Antibody recognition of a helix-turn-helix type 11 domain

The target is a helix-turn-helix type 11 domain-containing protein, and the surface considered here poses a mixed chemical problem. Two helical stretches and the loops beside them present leucine, isoleucine, valine and tyrosine side chains, which favor contact with other nonpolar groups. Among these sit a lysine and two aspartates, whose charges are costly to bury without a partner. A binder must therefore cover greasy surface and answer isolated charges at the same time. The binder is an antibody Fv, with a heavy chain (HC) and a light chain (LC). No structure or outcome described here is measured: a structure prediction model builds each complex, and its scoring of the interface decides how each change is judged.

Target sequence: MNIVDYIPVGYQNAVTRKQLCILTGLSDRKVRDLIADARRETPIINQQDSKGYYIPDTGSIIDMCALRRYVKQEEHRLKSIGWSLKAARRAAGDE

Starting design: VH: EVQLEESGPELVRPGTSVKISCKASGYTFTRYFMGWVKQRPGHGFEWIGDINIYRGKTTNNEKFRGKAILTADTSSSTAYMQLSSLTSEDSAVYFCARNGGGTPGYGYWGQGTSVTVSS VL: DIVLTQAAFSNPVTLGASASISCRSSKSLGGDDLSELFYWYLQKPGQSPQLLIYQASSRASGAPDRFSGSGSGTDFTLRISRVEAEDVGVYYCAQRLRVRLTFGGGTKLEIK

In silico complex, binder last:
Amino acid sequence: MNIVDYIPVGYQNAVTRKQLCILTGLSDRKVRDLIADARRETPIINQQDSKGYYIPDTGSIIDMCALRRYVKQEEHRLKSIGWSLKAARRAAGDE
Amino acid sequence: EVQLEESGPELVRPGTSVKISCKASGYTFTRYFMGWVKQRPGHGFEWIGDINIYRGKTTNNEKFRGKAILTADTSSSTAYMQLSSLTSEDSAVYFCARNGGGTPGYGYWGQGTSVTVSS
Amino acid sequence: DIVLTQAAFSNPVTLGASASISCRSSKSLGGDDLSELFYWYLQKPGQSPQLLIYQASSRASGAPDRFSGSGSGTDFTLRISRVEAEDVGVYYCAQRLRVRLTFGGGTKLEIK
């Protein structure tokens, strides 16, 4: 099953994880796993405002702002992981 | 204003095919799914399927596999349903309806297309 | 697959009175989870269906505020306060589950 086939384009049409579970008949864990996997190839945004998931519409200013915020958040997380990894690699002698 | 305009009534012979159109206006066609529903007197509503316009993927009621094929043309903002191998059981009114993919359900409906299969 | 059962006719009501229309599921739709994709539609004579209620209890845009939905488990109810002549038609419940959309058989509102 490709979960992206059930995720609409645009914030106005966002679907909650609860709705996706009912719609697909899959468990909450399975839906979360499928979304995480799909995010490797497709941007899927959740603004944490209880509206749920959507694919950003490139023609929408609101959606593009949300996408840019998501990118910044993921870049920060990647940088933070890099700092932790750097210290661990030094301790392991892999520098 | 959101509008769904279906093609006109069809009078067709058994064993043939018919293609019903549903032209959308007043919104961005690719942001929504399109559903199709059959209504016969005494049989209520039967869901035929939905098409994800953006991805071009369909989800069909198994009862209509091989009977109904859902397509869309984004350049004309038009969804289509082709019914094949027509029998008298296919005589009905067919509706297209805009599907937001979640919460609102079928918020906007076409006017319906009457298909009459006559011998 | 689920089956949604409705009586073919409502209990007759006078104009201005309240009416209730019931929908029973063959499977538990339980709590608010299954209610997320539960709907009520009205088809007035000679017209296309119109969405009245989504998420079991939320009024759709354009639906008069005299319409309200409730229910959980296997029993769902549409209530119409102050019934008007324009409310005549057939009311259908519907549920989306496992991709499929299922409709009830419809209840015709009867005014005495």
């Amino acid at each position: 099953m490709n979960i992206v086939d059930y995720i609409p384009v645009g914030y106005q049409n966002a679907v909650t994880r609860k709705q996706l579970c009912i719609l697909t008949g899959l468990s909450d864990r399975k839906v979360r796993d499928l979304i995480a996997d799909a995010r490797r190839e497709t941007p899927i945004i959740n603004q944490q405002d209880s509206k749920g998931y959507y694919i950003p519409d490139t023609g929408s200013i609101i959606d593009m702002c949300a996408l840019r915020r998501y990118v910044k958040q993921e870049e920060h997380r990647l940088k933070s992981i890099g700092w932790s990894l750097k210290a661990a690699r030094r301790a392991a002698g892999d520098e | 204003e959101v509008q769904l305009e279906e093609s006109g009534p069809e009078l067709v012979r058994p064993g043939t095919s018919v293609k019903i159109s549903c032209k959308a206006s007043g919104y961005t066609f690719t942001r929504y799914f399109m559903g199709w529903v059959k209504q016969r007197p005494g049989h209520g509503f039967e869901w035929i399927g939905d098409i994800n316009i953006y991805r071009g993927k369909t989800t069909n009621n198994e009862k209509f596999r091989g009977k109904a094929i859902l397509t869309a043309d984004t350049s004309s903002s038009t969804a289509y349903m082709q019914l094949s191998s027509l029998t008298s059981e296919d005589s009905a009114v067919y509706f297209c309806a805009r599907n937001g993919g979640g919460t609102p359900g079928y918020g906007y409906w076409g006017q319906g297309t009457s298909v009459t299969v006559s011998s | 697959d689920i089956v949604l059962t409705q009586a073919a006719f409502s209990n007759p009501v006078t104009l201005g009175a309240s009416a209730s229309i019931s929908c029973r599921s063959s499977k538990s739709l339980g709590g608010d989870d299954l209610s997320e994709l539960f709907y009520w539609y009205l088809q007035k004579p000679g017209q296309s269906p119109q969405l009245l209620i989504y998420q079991a209890s939320s009024r759709a845009s354009g639906a008069p505020d005299r319409f309200s939905g409730s229910g959980s488990g296997t029993d769902f109810t549409l209530r119409i306060s102050r019934v008007e002549a324009e409310d005549v038609g057939v009311y259908y419940c519907a549920q989306r589950l496992r991709v499929r959309l299922t409709f009830g058989g419809g209840t015709k509102l009867e005014i005495k």

Residues are numbered sequentially along each chain. In the starting model, the heavy chain covers the N-terminal segment and nearby loops of the target. HC R31 forms a salt bridge with target D57, HC F33 lies against target Y6 and P8, and HC R55 pairs with target D5. The light chain covers the helix that carries target K18, Q19, I22 and L23. LC D33 forms a salt bridge with K18, LC L37 covers the nonpolar residues, and LC R98 and V99 form backbone-to-backbone hydrogen bonds with the helix end. This design is the first baseline.

Step 1 combines two replacements in CDR-L1, LC D33->S/L37->I. Together they are predicted to diminish binding greatly, and the baseline stays. D33 pairs with target K18, while L37 touches Q19, I22 and L23. The model does not place the variant reliably, so its new contacts cannot be read. Serine has no charge to offer the lysine, which may contribute, but the two effects are not separated.

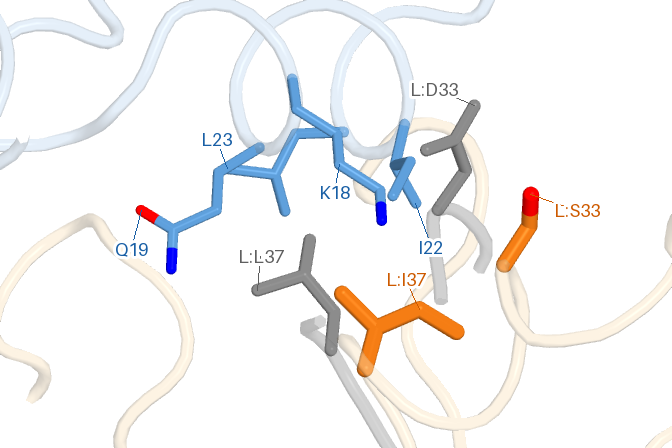
Close-up of LC D33->S/L37->I near target K18, Q19, I22 and L23, with the old side chains in gray, the new ones in orange and the target's residues in blue. In every panel, a dashed line is a polar contact in that particular model; a bond that most other predictions lack is treated as absent in the text.

Step 2 pairs HC G100->E in CDR-H3 with LC R98->N in CDR-L3. Predicted binding is much reduced, and the baseline is retained. G100 only grazes target P8 and N13, whereas R98 bonds through its backbone to I22 and L23 and lies against G25. The variant has no dependable predicted pose. One possible reason is that glutamate brings bulk and charge to a spot where glycine has no side chain, though the loss could equally come from position 98.

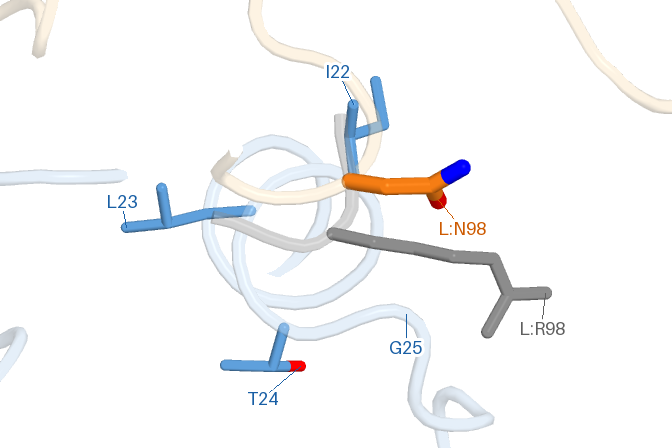
Close-up of LC R98->N, laid onto the earlier design's pose, with target I22, L23, T24 and G25.

In step 3 the heavy chain carries both changes, F33->L in CDR-H1 and G102->K in CDR-H3. The pair is predicted to diminish binding by a large margin, so the baseline does not move. F33 sits on target Y6 and P8; G102 makes only slight contact with V15 and Q19. Again the variant's placement is too uncertain to interpret. Leucine is nonpolar but lacks the aromatic ring, and lysine adds a long charged chain, so either could plausibly be at fault.

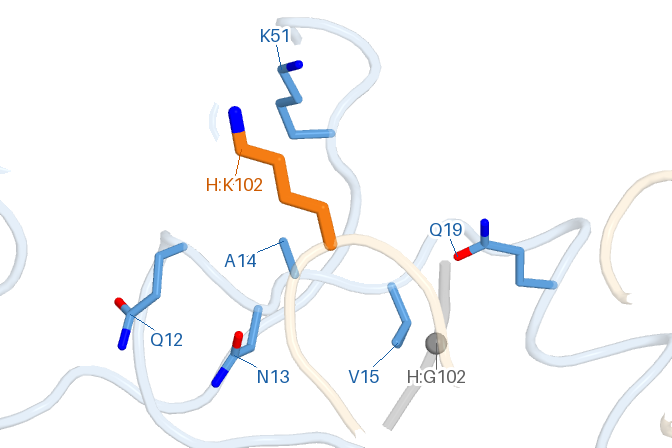
Close-up of HC G102->K, laid onto the earlier design's pose, with target Q12, N13, A14, V15, Q19 and K51.

Step 4 changes two CDR-L3 arginines, LC R96->A/R98->W. Predicted binding falls sharply, leaving the baseline as it was. R96 lies against target L23, and R98 combines its backbone bonds to I22 and L23 with contact at G25. No trustworthy pose emerges for the variant. Alanine offers much less surface than arginine, and tryptophan is far bulkier and uncharged; which of these matters more is unresolved.

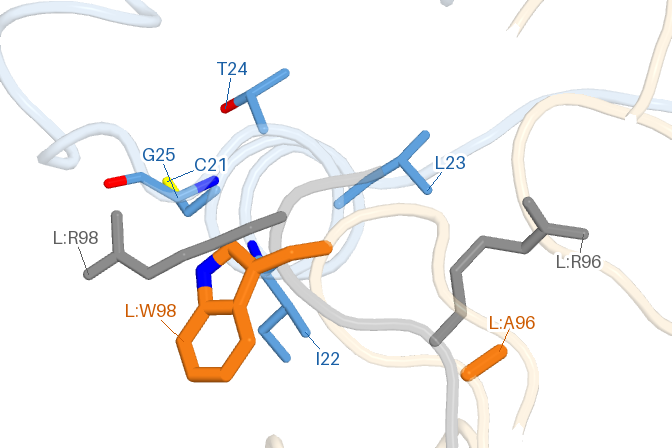
Close-up of LC R96->A/R98->W, with target C21, I22, L23, T24 and G25.

Step 5 joins HC R55->K in CDR-H2 to LC R98->N. The outcome is a large predicted loss, and the baseline carries on. R55 contacts target V4 and D5 and forms a salt bridge with D5. Lysine preserves the positive charge, so charge alone does not explain the result. The prediction for this variant is not firm enough to show what replaces the old contacts, and R98->N, also present in step 2's losing pair, may account for some or all of the damage.

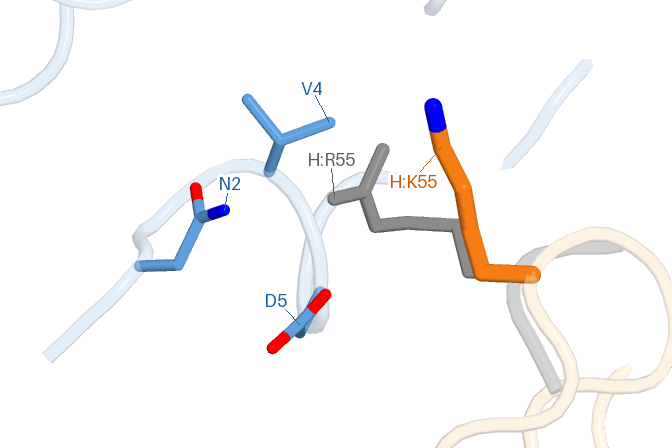
Close-up of HC R55->K, laid onto the earlier design's pose, with target N2, V4 and D5.

Step 6 stays within the light chain, with D33->L in CDR-L1 and V99->I in CDR-L3. Predicted binding is essentially unchanged, and the baseline is kept. L33 gives up the salt bridge with target K18 but touches both K18 and I22. I99 keeps the contact with Y6 and the backbone pairing with L23 that V99 had. The new nonpolar contact with I22 may offset the lost charge pairing, though only the combined result is known.

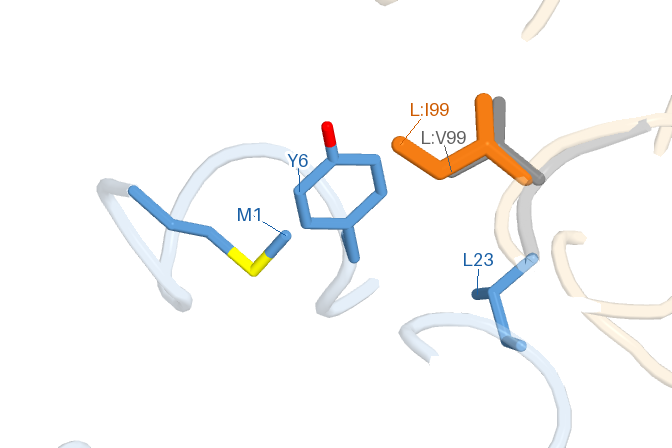
Close-up of LC V99->I, with target M1, Y6 and L23.

Step 7 consists of HC T103->V in CDR-H3 and LC R98->H. It is predicted to diminish binding strongly, and the baseline holds. T103 hydrogen-bonds to target Q19; V103 merely touches it, as valine's side chain cannot form such a bond. H98 keeps the backbone pairing with L23 and the contact with G25 but loses the pairing with I22. HC F33 also loses its contact with P8. These losses fit the poorer result without dividing it between the two replacements.

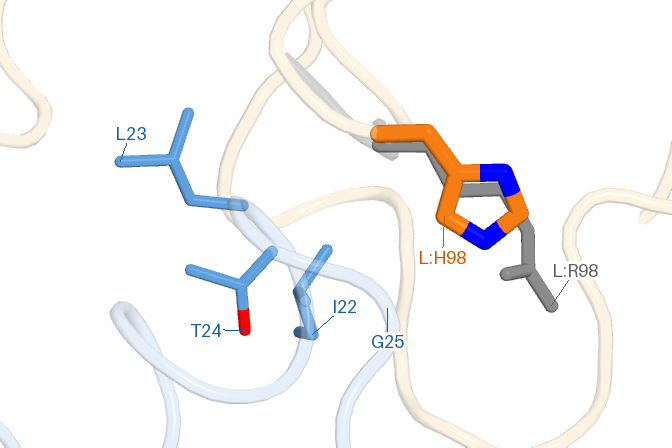
Close-up of LC R98->H, with target I22, L23, T24 and G25.

Step 8 alters neighboring CDR-H2 positions, HC R55->I/K57->R. Predicted binding drops heavily, and the baseline remains. I55 still lies against target V4 and D5 but cannot form the salt bridge that R55 makes with D5. R57 gains a salt bridge to that same aspartate, where K57 has contact only. The charge is thus answered from a different position, yet the pair fares badly, which suggests that the exchange is not equivalent.

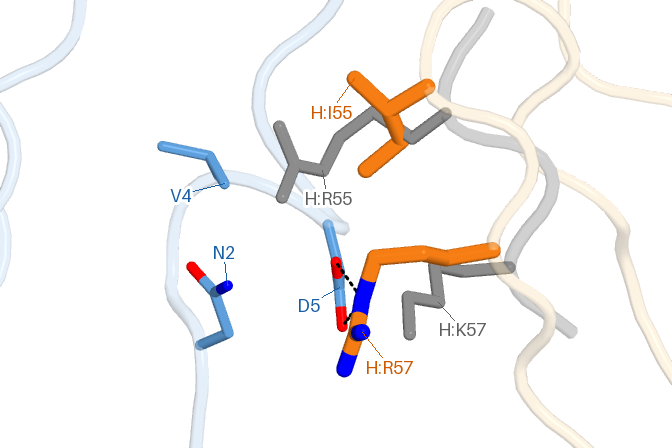
Close-up of HC R55->I/K57->R, with target N2, V4 and D5.

In step 9, HC F33->L appears alongside LC D33->T. The combination is predicted to diminish binding greatly, so the baseline stands. L33 on the heavy chain has no lasting contact with the target, whereas F33 covers Y6 and P8. T33 on the light chain touches I22 but leaves K18 without its salt bridge. Several other light-chain contacts disappear as well, among them the hydrogen bond from E36 to Q19. The smaller, non-aromatic leucine probably fails to fill the phenylalanine's place, although the threonine may share the blame.

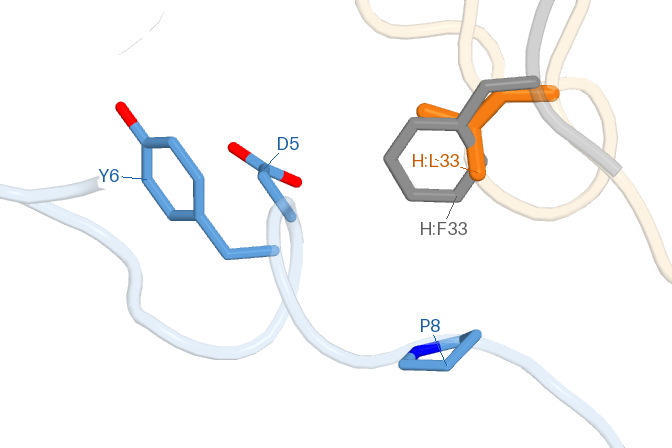
Close-up of HC F33->L, with target D5, Y6 and P8.

Step 10 brings together HC Y54->H in CDR-H2 and LC R98->S. Predicted binding is far weaker, and the baseline is not replaced. Y54 contacts target V9, and R98 holds its usual place beside I22, L23 and G25. The variant's pose is unreliable, so the contacts give no explanation. Serine is short and uncharged where arginine is long and positive, a plausible but unproven source of the loss.

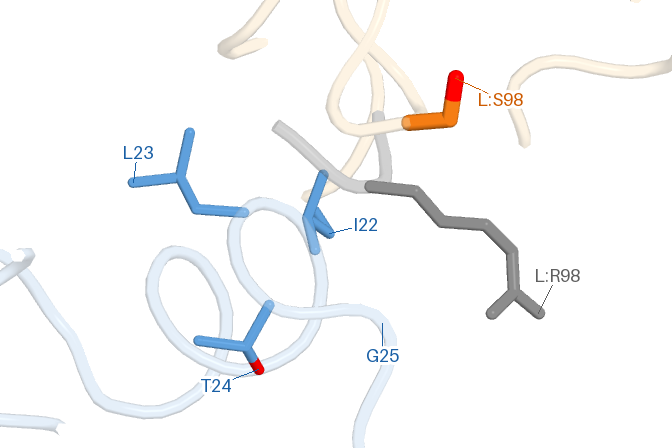
Close-up of LC R98->S, with target I22, L23, T24 and G25.

Step 11 is a single replacement, LC V99->L in CDR-L3. It is predicted to boost binding, and the variant becomes the new baseline. V99 touches target Y6 and pairs through its backbone with L23. L99 keeps both and adds side-chain contact with L23 and T24, at the cost of the contact between LC R96 and L23. The longer nonpolar side chain likely covers more of this greasy pocket. Because nothing else is altered, the gain can be assigned to this position.

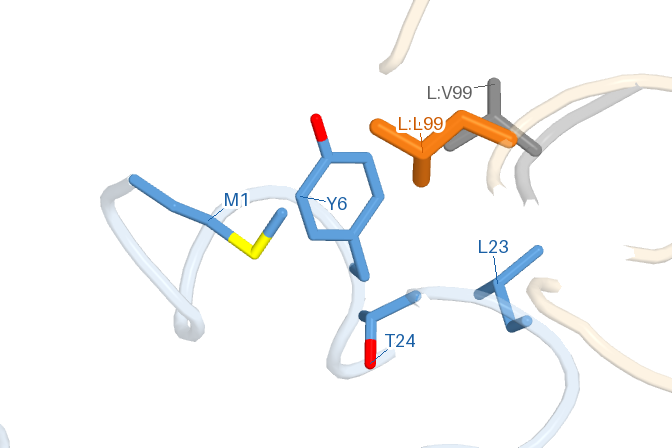
Close-up of LC V99->L, with target M1, Y6, L23 and T24.

Step 12, built on the L99 baseline, combines HC R55->L with LC D33->Q. Predicted binding is reduced, and the L99 design remains the baseline. L55 still touches target V4 but loses the salt bridge with D5. Q33 contacts I22 instead of pairing with K18, and the LC E36 hydrogen bond to Q19 is lost. Two opposite charges on the target go unanswered at once, a likely reason for the decline.

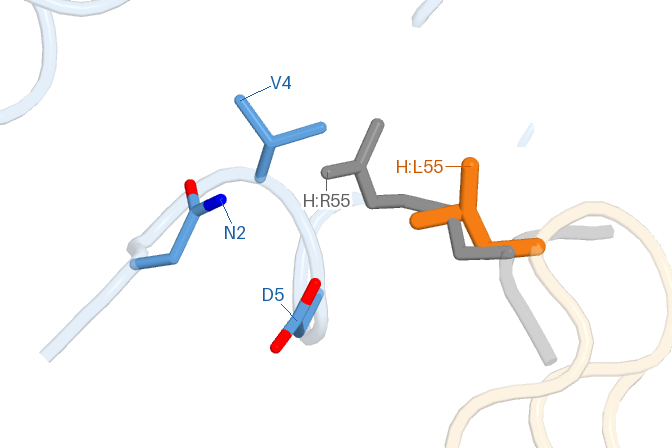
Close-up of HC R55->L, with target N2, V4 and D5.

Step 13 makes two changes in the first loops, HC R31->N in CDR-H1 and LC D32->S in CDR-L1. Predicted binding is improved, and both replacements enter the baseline. R31 forms a salt bridge with target D57. N31 exchanges it for a hydrogen bond to D57, adds contact with V9 and bonds through its backbone to N13. LC position 32 has no steady contact before or after. The contacts therefore point to N31, whose smaller polar side chain appears to suit this spot, but S32 is not tested apart from it.

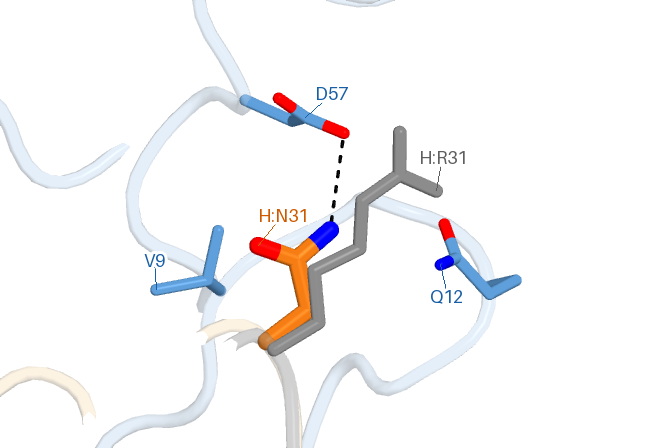
Close-up of HC R31->N, with target V9, Q12 and D57.

Step 14 places HC Y54->H beside LC S32->L. Predicted binding stays about level, and the baseline is not updated. Y54 touches target V9 and I55; H54 keeps only V9. L32 comes slightly near C21 and I22, and HC F33 regains contact with P8. These small gains and losses may simply balance.

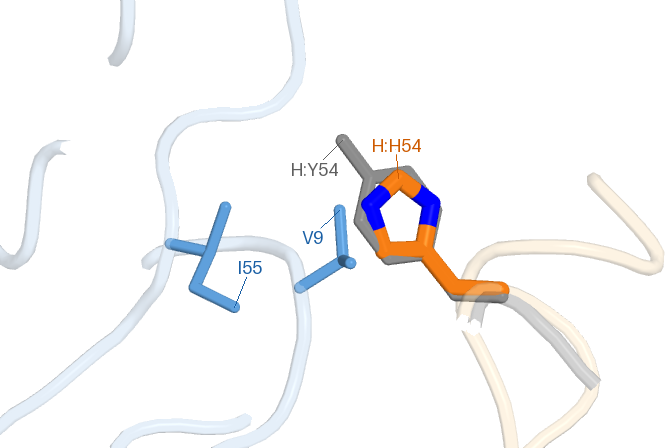
Close-up of HC Y54->H, with target V9 and I55.

Step 15 again includes HC Y54->H, now with HC P104->Y in CDR-H3. The pair is predicted to boost binding, and it is carried forward as the baseline. P104 has no steady target contact. Y104 lies against V15, Q19 and L23, and its side chain hydrogen-bonds to the backbone of Y6. HC G101 and G102 gain backbone hydrogen bonds to N13 and Q19, while LC E36 loses its contacts with Q19. Tyrosine can offer both an aromatic ring and a polar group, which may suit this mixed surface. Step 14 hints that H54 is roughly neutral, but Y104 is not tested alone.

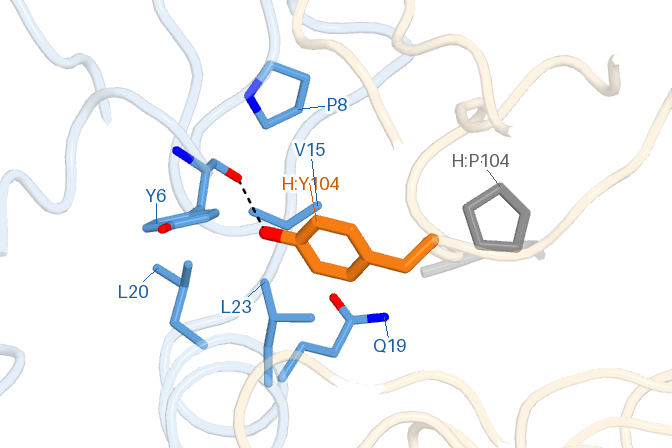
Close-up of HC P104->Y, the old binder laid onto the new pose, with target Y6, P8, V15, Q19, L20 and L23.

Step 16 features HC N52->R in CDR-H2 and LC D33->W in CDR-L1. Predicted binding is greatly reduced, and the baseline is unaltered. N52 hydrogen-bonds to the backbone of target D5; R52 reaches the backbones of V4, D5 and I7. W33 touches K18 and I22 but has no charge to pair with K18. Meanwhile HC F33 loses both Y6 and P8. The larger arginine may disturb its surroundings, so more hydrogen bonds do not ensure a better interface.

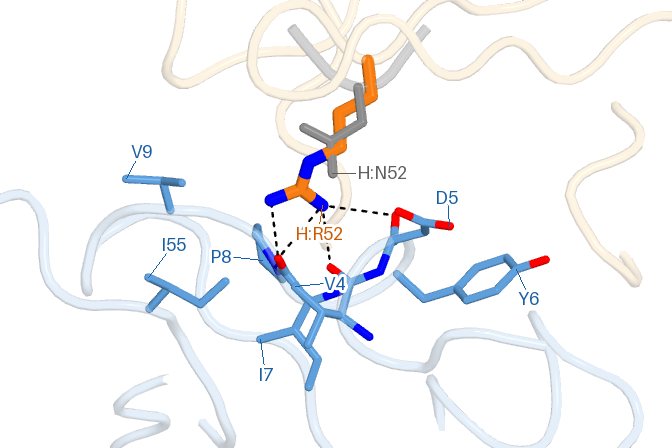
Close-up of HC N52->R, with target V4, D5, Y6, I7, P8, V9 and I55.

Step 17 unites HC F33->P in CDR-H1 with HC G100->H in CDR-H3. The predicted effect is a large loss of binding, and the baseline is unchanged. P33 has no steady contact where F33 covers target Y6 and P8, and H100 makes only the same faint approach to N13 as G100. The backbone bonds of HC N31 and G101 to N13 vanish, as does the contact of H54 with V9. Losing the aromatic side chain is the clearest local change, though H100 cannot be excluded as a contributor.

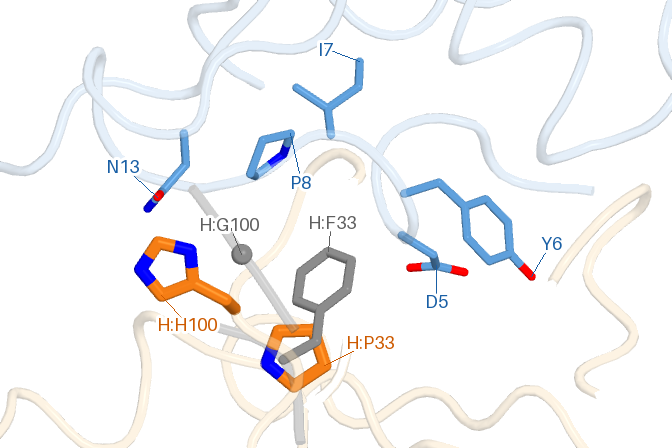
Close-up of HC F33->P/G100->H, with target D5, Y6, I7, P8 and N13.

The overall best is the design reached at step 15, which carries HC R31->N/Y54->H/P104->Y and LC D32->S/V99->L. Its binding is predicted to be far better than that of the starting design.

Final design: VH: EVQLEESGPELVRPGTSVKISCKASGYTFTNYFMGWVKQRPGHGFEWIGDINIHRGKTTNNEKFRGKAILTADTSSSTAYMQLSSLTSEDSAVYFCARNGGGTYGYGYWGQGTSVTVSS VL: DIVLTQAAFSNPVTLGASASISCRSSKSLGGSDLSELFYWYLQKPGQSPQLLIYQASSRASGAPDRFSGSGSGTDFTLRISRVEAEDVGVYYCAQRLRLRLTFGGGTKLEIK

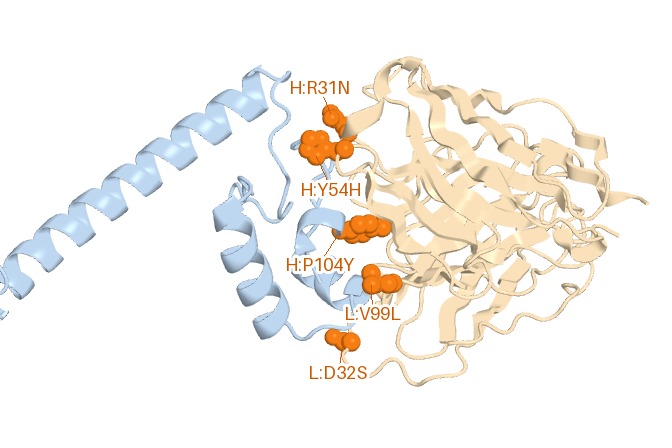
The whole final complex, with the target in pale blue, the binder in pale orange and the side chains that differ from the start shown as orange spheres.

Taken together, the predictions favor a binder that matches nonpolar surface with well-sized nonpolar groups and keeps charged or polar partners beside the target's charges. LC position 99 gives the clearest lesson: leucine improves on valine by itself, whereas isoleucine, tested with another change, brings no gain. At HC 33 the predictions favor phenylalanine against target Y6 and P8; leucine and proline appear only in strongly losing pairs. HC 104 seems to want tyrosine, and HC 31 asparagine, with the reservation that each arrives with a second replacement. HC 54 accepts tyrosine or histidine.

For target D5, arginine at HC 55 remains the favored partner, since lysine, isoleucine and leucine all occur in losing combinations. Asparagine at HC 52 is likewise the safer choice over arginine. LC D33 answers target K18, but its need is less certain, because leucine there is tolerated in one pair. LC R98 is best left alone: asparagine, tryptophan, histidine and serine all accompany large losses, though never in isolation. Bulky or charged side chains at HC G100 and G102 also look risky, with the same doubt. What to avoid, then, is trimming the aromatic contact at HC 33, leaving D5 without its arginine, or judging a replacement by its count of new hydrogen bonds while neighboring contacts are lost.